The target was glutaredoxin from Bifidobacteriaceae.

Target sequence: MAKKLELFYKDDCPYCHKVMDFMDEHGISVEMCNVITDPANRERLLAVGGKGQVPCLFIDGEPLYESMDIIDFLAKEFSVDTTNGGASIGAGIGGGEAGGACSIDGDCH

Starting binder: GDAFIRFIRRALREVLRRGLTSEDELLRVFRRRYREYARRNGQGDIDEEEFMYYYEYFRRWYRRIRRRAQ

The two are predicted to dock like this:
């Protein structure tokens, strides 16, 4: 059995979209947990880590934060190649080395 | 915060608020806001390749939200 994967997200988060865009490109599907429209998802996210930020991938119930760290995990788990970046195009949504995140109540970093 | 991230989130919020369904209107909103962002951040000329890359990213993002809302 593969690991249980749950992606916690919100709609106006560009880093969440970046993760989902990667998943669509490679045919990856995980359970999708919206933290704005479902209070139970918000409560789970806050209880586990206390960070209150998205995207967050729960891996068998353990949180993994930051968009690029999540993408790197998914690439390894599903055996896909992530080396297709490169040009300065796209740098505006890149975030730091680990990627970026948005507070569930506010801004993105 | 990142001025680019603020721009693209604001563009998304506008199109969501207006409920735009026309590709022409979507592109028009994005282009206007992109030009405003570029001017405010010291970029005189807009690189068409860069513009189209971000517009396609934005368009996929908007469509994903709409599909889930349906």
């Amino acid at each position: 059995m593969a690991k249980k994967l749950e992606l916690f997200y919100k709609d106006d988060c560009p880093y969440c979209h970046k993760v989902m865009d990667f998943m669509d490109e490679h045919g990856i599907s995980v359970e999708m947990c919206n933290v704005i429209t479902d209070p139970a998802n918000r409560e789970r996210l806050l209880a586990v880590g206390g960070k209150g930020q998205v995207p967050c991938l729960f891996i068998d119930g353990e949180p993994l934060y930051e968009s690029m760290d999540i993408i790197d995990f998914l690439a390894k788990e599903f055996s896909v190649d992530t080396t297709n970046g490169g040009a300065s195009i796209g740098a505006g949504i890149g975030g730091g080395e680990a990627g970026g995140a948005c507070s569930i109540d506010g801004d993105c970093h | 915060g990142d001025a680019f991230i603020r721009f693209i989130r604001r563009a998304l919020r506008e199109v969501l608020r207006r409920g735009l369904t026309s590709e022409d209107e979507l592109l028009r909103v994005f282009r206007r806001r992109y030009r405003e962002y570029a001017r405010r951040n010291g970029q005189g000329d807009i690189d068409e390749e860069e513009f189209m890359y971000y517009y396609e990213y934005f368009r996929r993002w908007y469509r994903r939200i709409r599909r889930r809302a349906q």

Nothing was measured in the lab: all structures and effects described here were computed predictions.

The first mutant combined R13→P in the binder's first helix with R60→V in its third. R13 had formed a salt bridge with target D12, and R60 with target D21. Computed binding went down sharply, and the starting sequence remained the working design. The mutant could not be placed reliably on the target. Both substitutions removed a positive charge facing an aspartate, and proline may also have distorted the helix.

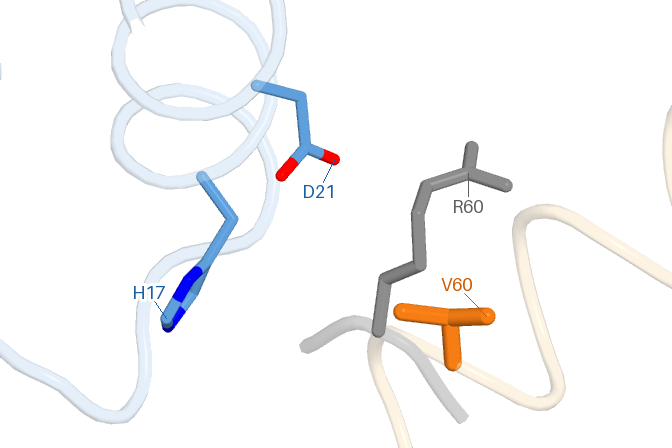
R60→V beside target H17 and D21, with the old side chain in gray, the new one in orange and target residues in blue. The close-ups each come from a single predicted structure, whose polar contacts are dashed; only those that persist from model to model count as bonds in the text.

Next came Y57→W and R60→Q, both in helix 3. Y57 had lain against target H17 and I93 and hydrogen-bonded to the backbone of target P14, while R60 paired with target D21. The mutant was predicted to bind more weakly and was set aside. Its position was uncertain, but glutamine could not have kept the salt bridge, and tryptophan lacked the tyrosine hydroxyl.

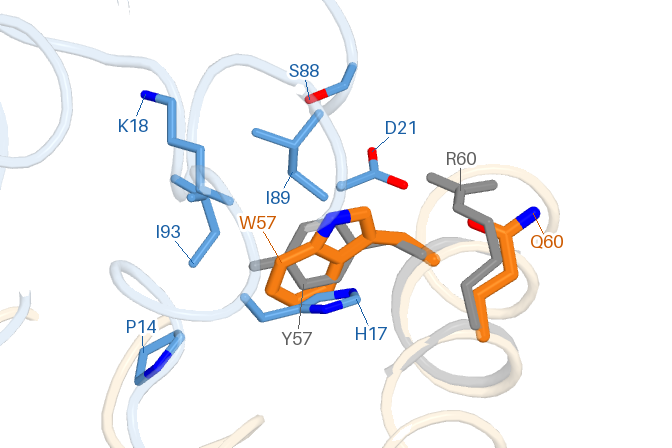
Y57→W and R60→Q with target residues including P14, H17, D21 and I93.

R9→A was tried with R64→K. In helix 1, R9 had made a salt bridge to target D12 and touched target P14, G106 and C108. In helix 3, R64 had paired with target D21 and D24, hydrogen-bonded to target H17 and rested on target M20. Predicted binding was far weaker, with no dependable pose. Alanine removed most of one side chain, and lysine may have been unable to bridge several partners as arginine's broad guanidinium group did.

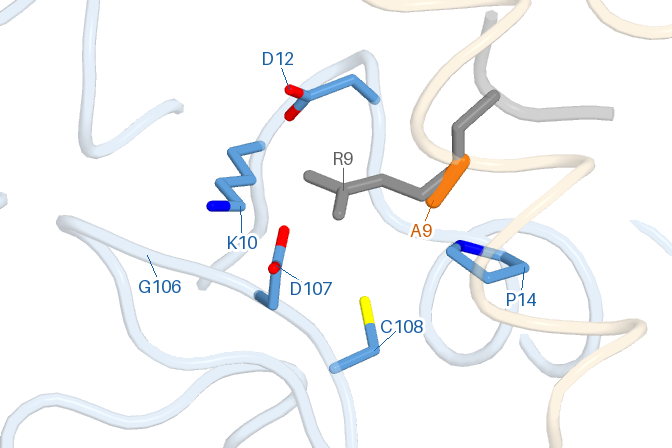
R9→A near target K10, D12, P14 and G106 to C108.

D2→L changed a residue in the binder's N-terminal loop that had no steady target contact, and I5→W changed a helix 1 residue nestled against target P14, Y15 and I93. Together they were predicted to destabilize the complex greatly. No trustworthy pose emerged. Tryptophan may have been too large for the site, though its effect could not be separated from that of the leucine.

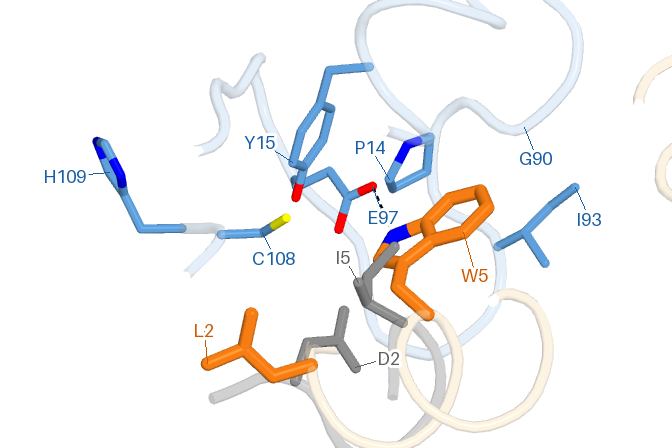
I5→W and D2→L with target residues including P14, Y15, I93 and C108.

Another mutant carried R9→K and R64→H, replacing the arginines that faced target D12 and the target's D21 and D24, respectively. Computed binding fell steeply, and the starting design stayed in place. The new contacts could not be resolved. Lysine preserved the charge at position 9, whereas the shorter, mostly neutral histidine was unlikely to preserve the salt bridges at position 64.

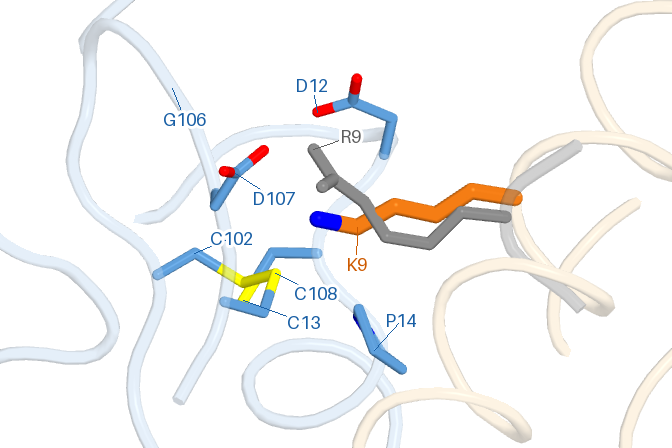
R9→K, laid onto the working design's pose, near target D12, P14, G106, D107 and C108.

D2→N was then paired with R60→K. D2 had no regular partner, and R60 had leaned on target D21 in a salt bridge. Predicted binding was stronger, and this mutant became the working design. K60 kept the bridge, and N2 grazed target G94. Elsewhere, binder I8 reached target P14 and binder R9 gained a salt bridge to target D107, although binder Y54 lost some contacts. Removing a negative charge may have suited this aspartate-rich surface, but neither substitution was tested alone.

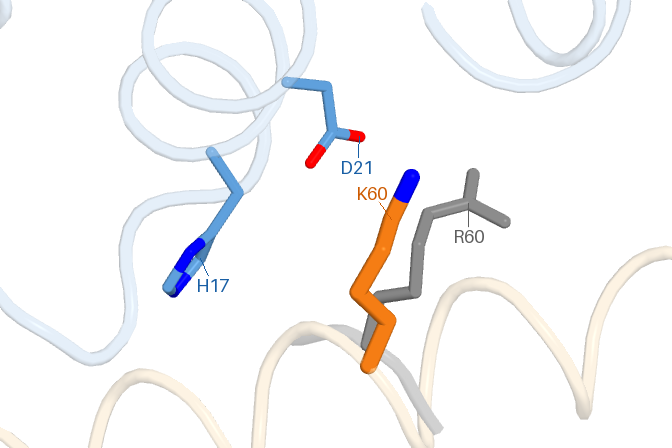
R60→K beside target H17 and D21.

G1→S altered the binder's first residue, which had no lasting contact, and L16→M altered a helix 1 residue resting on target D11. The pair was predicted to be neutral and was not kept. S1 made a backbone-to-backbone hydrogen bond with target G92, and M16 touched target D11 as leucine had. A bond between two probably flexible segments may have been worth little.

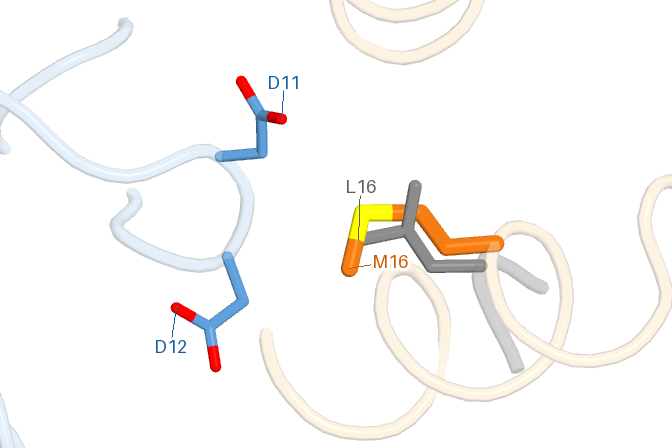
L16→M beside target D11 and D12.

F4→W and Y54→W enlarged two aromatic residues. F4, in helix 1, had contacted target G92 and I93, and Y54, in helix 3, had contacted target I89. The combination was predicted to be strongly deleterious and gave no reliable arrangement of the chains. One or both of the larger rings may have crowded the target's glycine-rich loop.

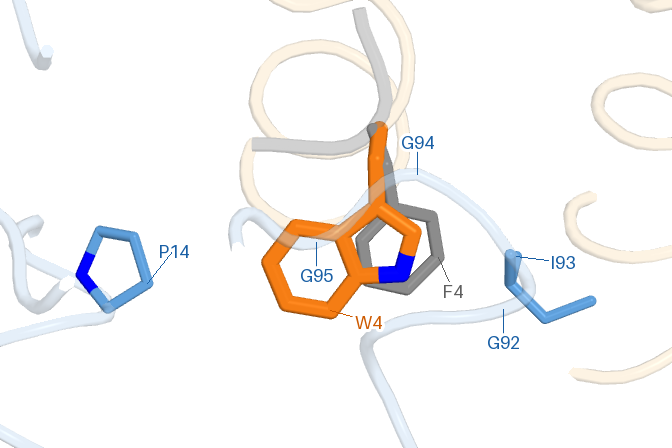
F4→W near target P14 and G92 to G95.

The next substitutions were N2→V and K60→Y. N2 had only brushed target G94, while K60 held the salt bridge to target D21. This mutant was predicted to bind much more weakly. Its pose was unclear, but the result fitted a need for positive charge at position 60, as the valine and glutamine mutants there had suggested.

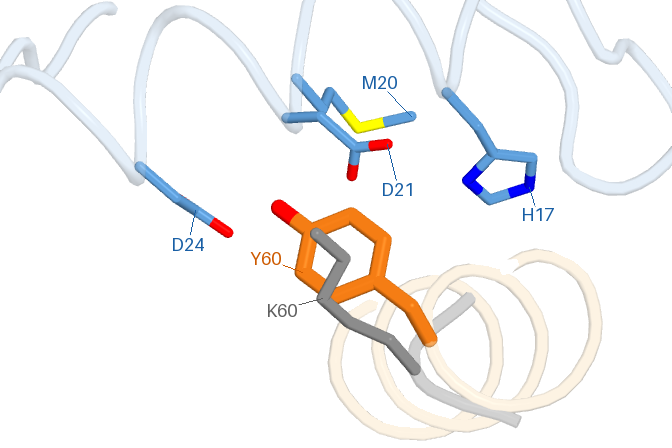
K60→Y, laid onto the working design's pose, near target H17, M20, D21 and D24.

L12→W, at a helix 1 position lying against target D12, was combined with K60→L, at the partner of target D21. Computed binding dropped a long way, and no contacts could be assigned with confidence. Leucine could not pair with the aspartate, and the bulk of tryptophan may have added to the cost.

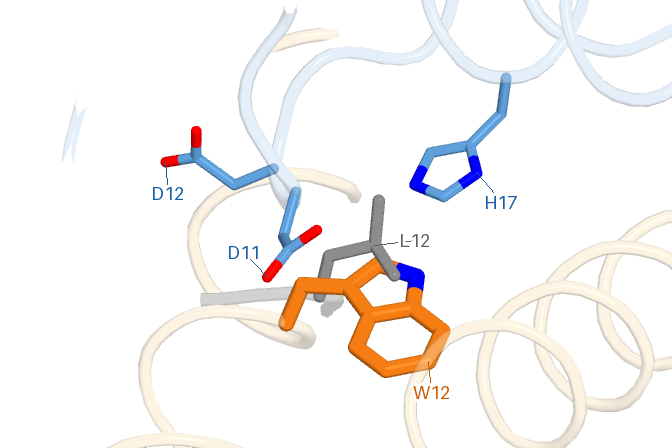
L12→W near target D11, D12 and H17.

Toward the end of helix 3, I65→S was made with R68→K. I65 had sat against target D11 and H17, and R68 against target M32. The substitutions were predicted to destabilize the complex, so the working design was unchanged. S65 hydrogen-bonded to target D11 but no longer reached H17, and K68 only skimmed target Y9, M20 and M32. The new hydrogen bond apparently did not repay the lost packing.

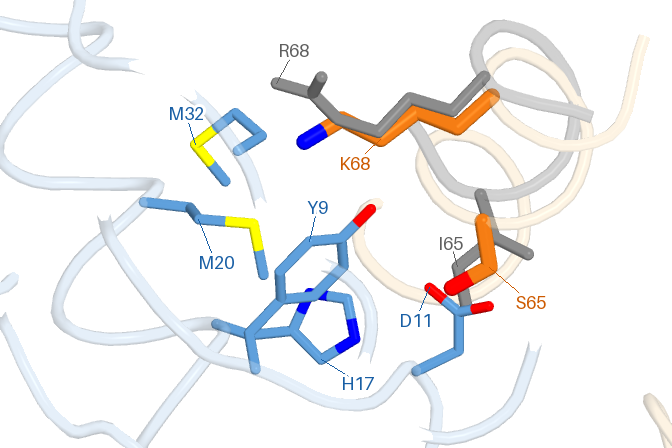
I65→S and R68→K with target Y9, D11, H17, M20 and M32.

I5→L and R68→F followed. I5 had touched target P14, Y15, I93 and C108, and R68 had touched target M32. Predicted binding was much weaker, and the binder had no well-defined position. Leucine's different branching or an aromatic ring at the helix end could have been responsible, but there were no contacts to decide between them.

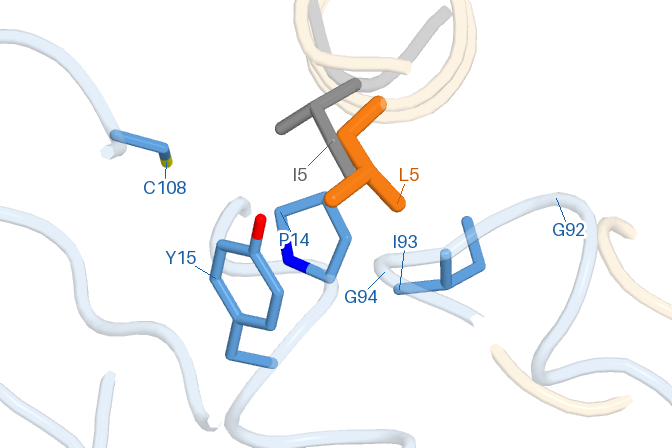
I5→L, laid onto the working design's pose, near target P14, Y15, I93 and C108.

I5→M was combined with R9→Q, one helical turn away. I5 had occupied the patch around target P14 and Y15. R9 had formed salt bridges with target D12 and D107, while lying near the positive charge of target K10. Computed binding went up, and both substitutions entered the working design. M5 lay against target P14, Y15 and G94. Q9 stayed in contact with target D12 and P14 and hydrogen-bonded to the backbone of target G106 and C108. Binder R13 took over the bridge to target D107, along with the proximity to K10. That handover may have let a neutral hydrogen-bonding residue serve at position 9, though methionine's flexibility could also have helped.

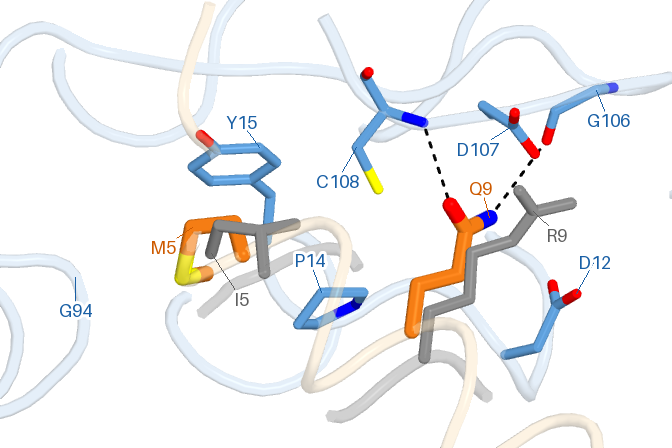
R9→Q and I5→M with target D12, P14, Y15, G94 and G106 to C108.

On this background, L12→M and R13→Q were introduced. L12 had rested on target D12, and R13 had paired with target D12 and D107 and bonded to the backbone of target G106. The mutant was predicted to bind far more weakly and was dropped. The binder shifted, leaving M12 without a steady contact. Q13 hydrogen-bonded to target D12 but lost D107 and G106. With R9 already gone, the charge at position 13 had probably been an important anchor.

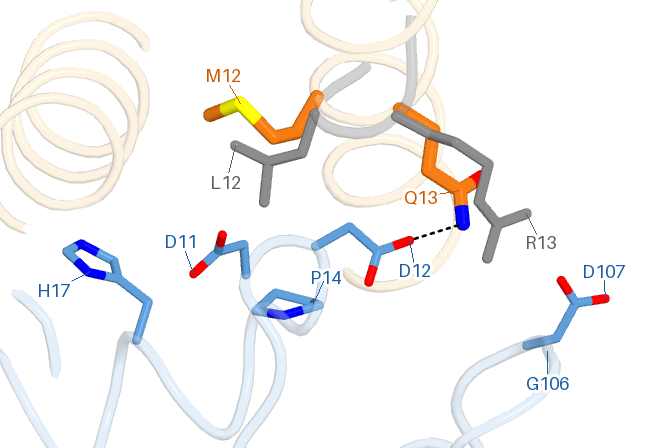
R13→Q and L12→M with target residues including D11, D12, G106 and D107.

R6→Q was tested together with L16→M, both in helix 1. R6 had lain against target C108, and L16 against target D11 and D12. The pair was predicted to be beneficial and was carried into the working design. Q6 kept its contact with target C108 and added a hydrogen bond to that residue's backbone, while M16 had the same partners as leucine. Binder N2 also gained a hydrogen bond to target Y15, and binder M5 reached target K18. Because L16→M had been part of a neutral mutant earlier, Q6 seemed the likelier contributor, although the background differed.

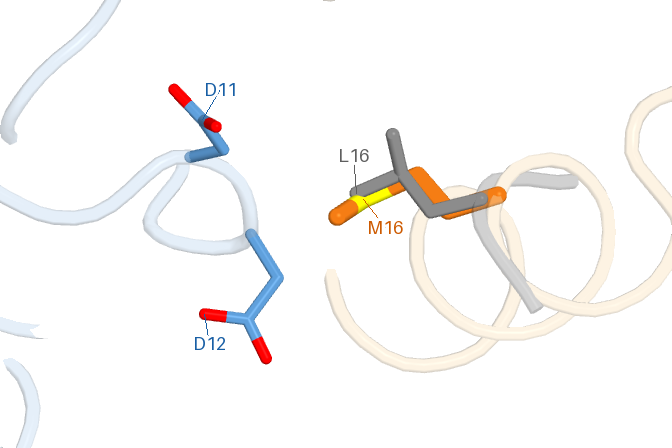
L16→M shown with target D11 and D12.

In helix 3, W61→I was paired with R68→L. W61 had spread across target P14, H17, K18, D21 and I93 and hydrogen-bonded to D21, whereas R68 made only glancing contact with target Y9, M20 and M32. Computed binding went down, and the mutant was not retained. I61 touched only target H17, and L68 settled on target Y9. The smaller isoleucine probably could not replace the broad face and hydrogen bond of the indole ring.

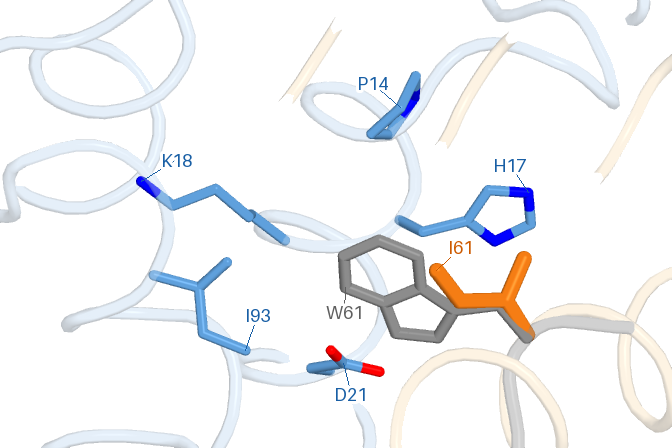
W61→I near target P14, H17, K18, D21 and I93.

F4→A and M5→F moved an aromatic ring one position along helix 1. F4 had contacted target I93 and G94, and M5 had contacted target P14, Y15 and K18. Predicted binding was about the same, so the working design stood. A4 had no steady contact, but F5 covered target P14, Y15, I93 and G94, and binder Y53 also reached I93. These contacts seem to have made up for those given up at position 4.

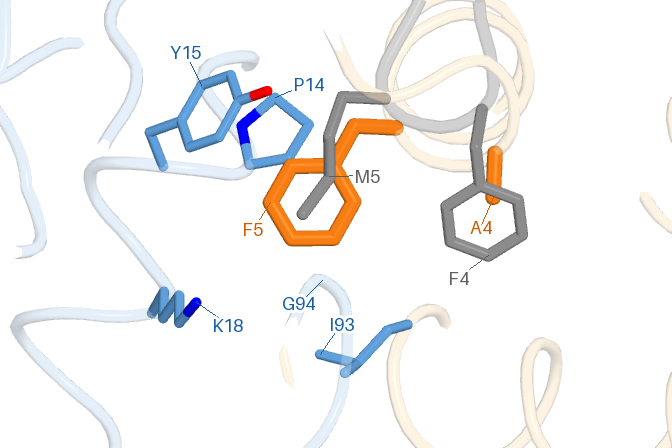
M5→F and F4→A with target P14, Y15, K18, I93 and G94.

The best design overall carried D2→N, I5→M, R6→Q, R9→Q, L16→M and R60→K. It was predicted to bind far more tightly than the starting binder, and its interface was modelled with confidence.

Final binder: GNAFMQFIQRALREVMRRGLTSEDELLRVFRRRYREYARRNGQGDIDEEEFMYYYEYFRKWYRRIRRRAQ

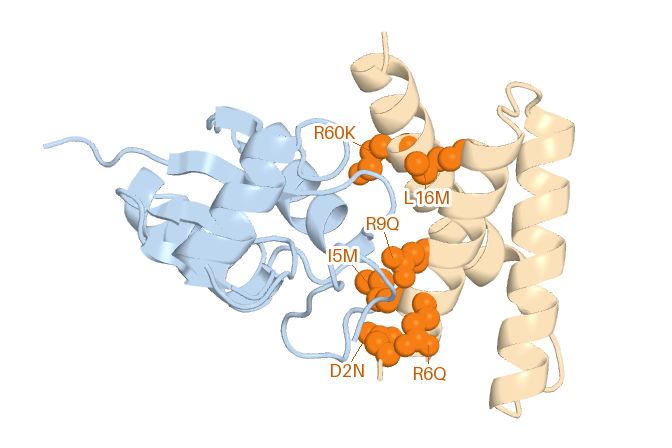
The whole final complex, with the target in pale blue, the binder in pale orange and side chains that differ from the start as orange spheres.

For this target, the predictions favored a binder whose first and third helices packed around target P14, H17 and I93, with positive charges on either side facing aspartates. On helix 1, that meant arginine at position 13 for target D12 and D107, and glutamines at 6 and 9 to hydrogen-bond with the target backbone around G106 to C108. Position 5 suited methionine against target P14 and Y15, or phenylalanine when position 4 was alanine. On helix 3, the predictions favored lysine or arginine at 60 for target D21, a broad tryptophan ring at 61, arginine at 64 for target D21 and D24, and a packing residue such as isoleucine at 65.

Predicted binding fell in every mutant that removed the charge at binder position 13 or 60, replaced R64, or shrank W61 or I65. It also fell whenever tryptophan was introduced, at positions 4, 5, 12, 54 or 57, and even the conservative I5→L fared badly alongside R68→F. These were the changes the predictions argued against, with the caution that substitutions always came in pairs, so each single-position preference was an inference.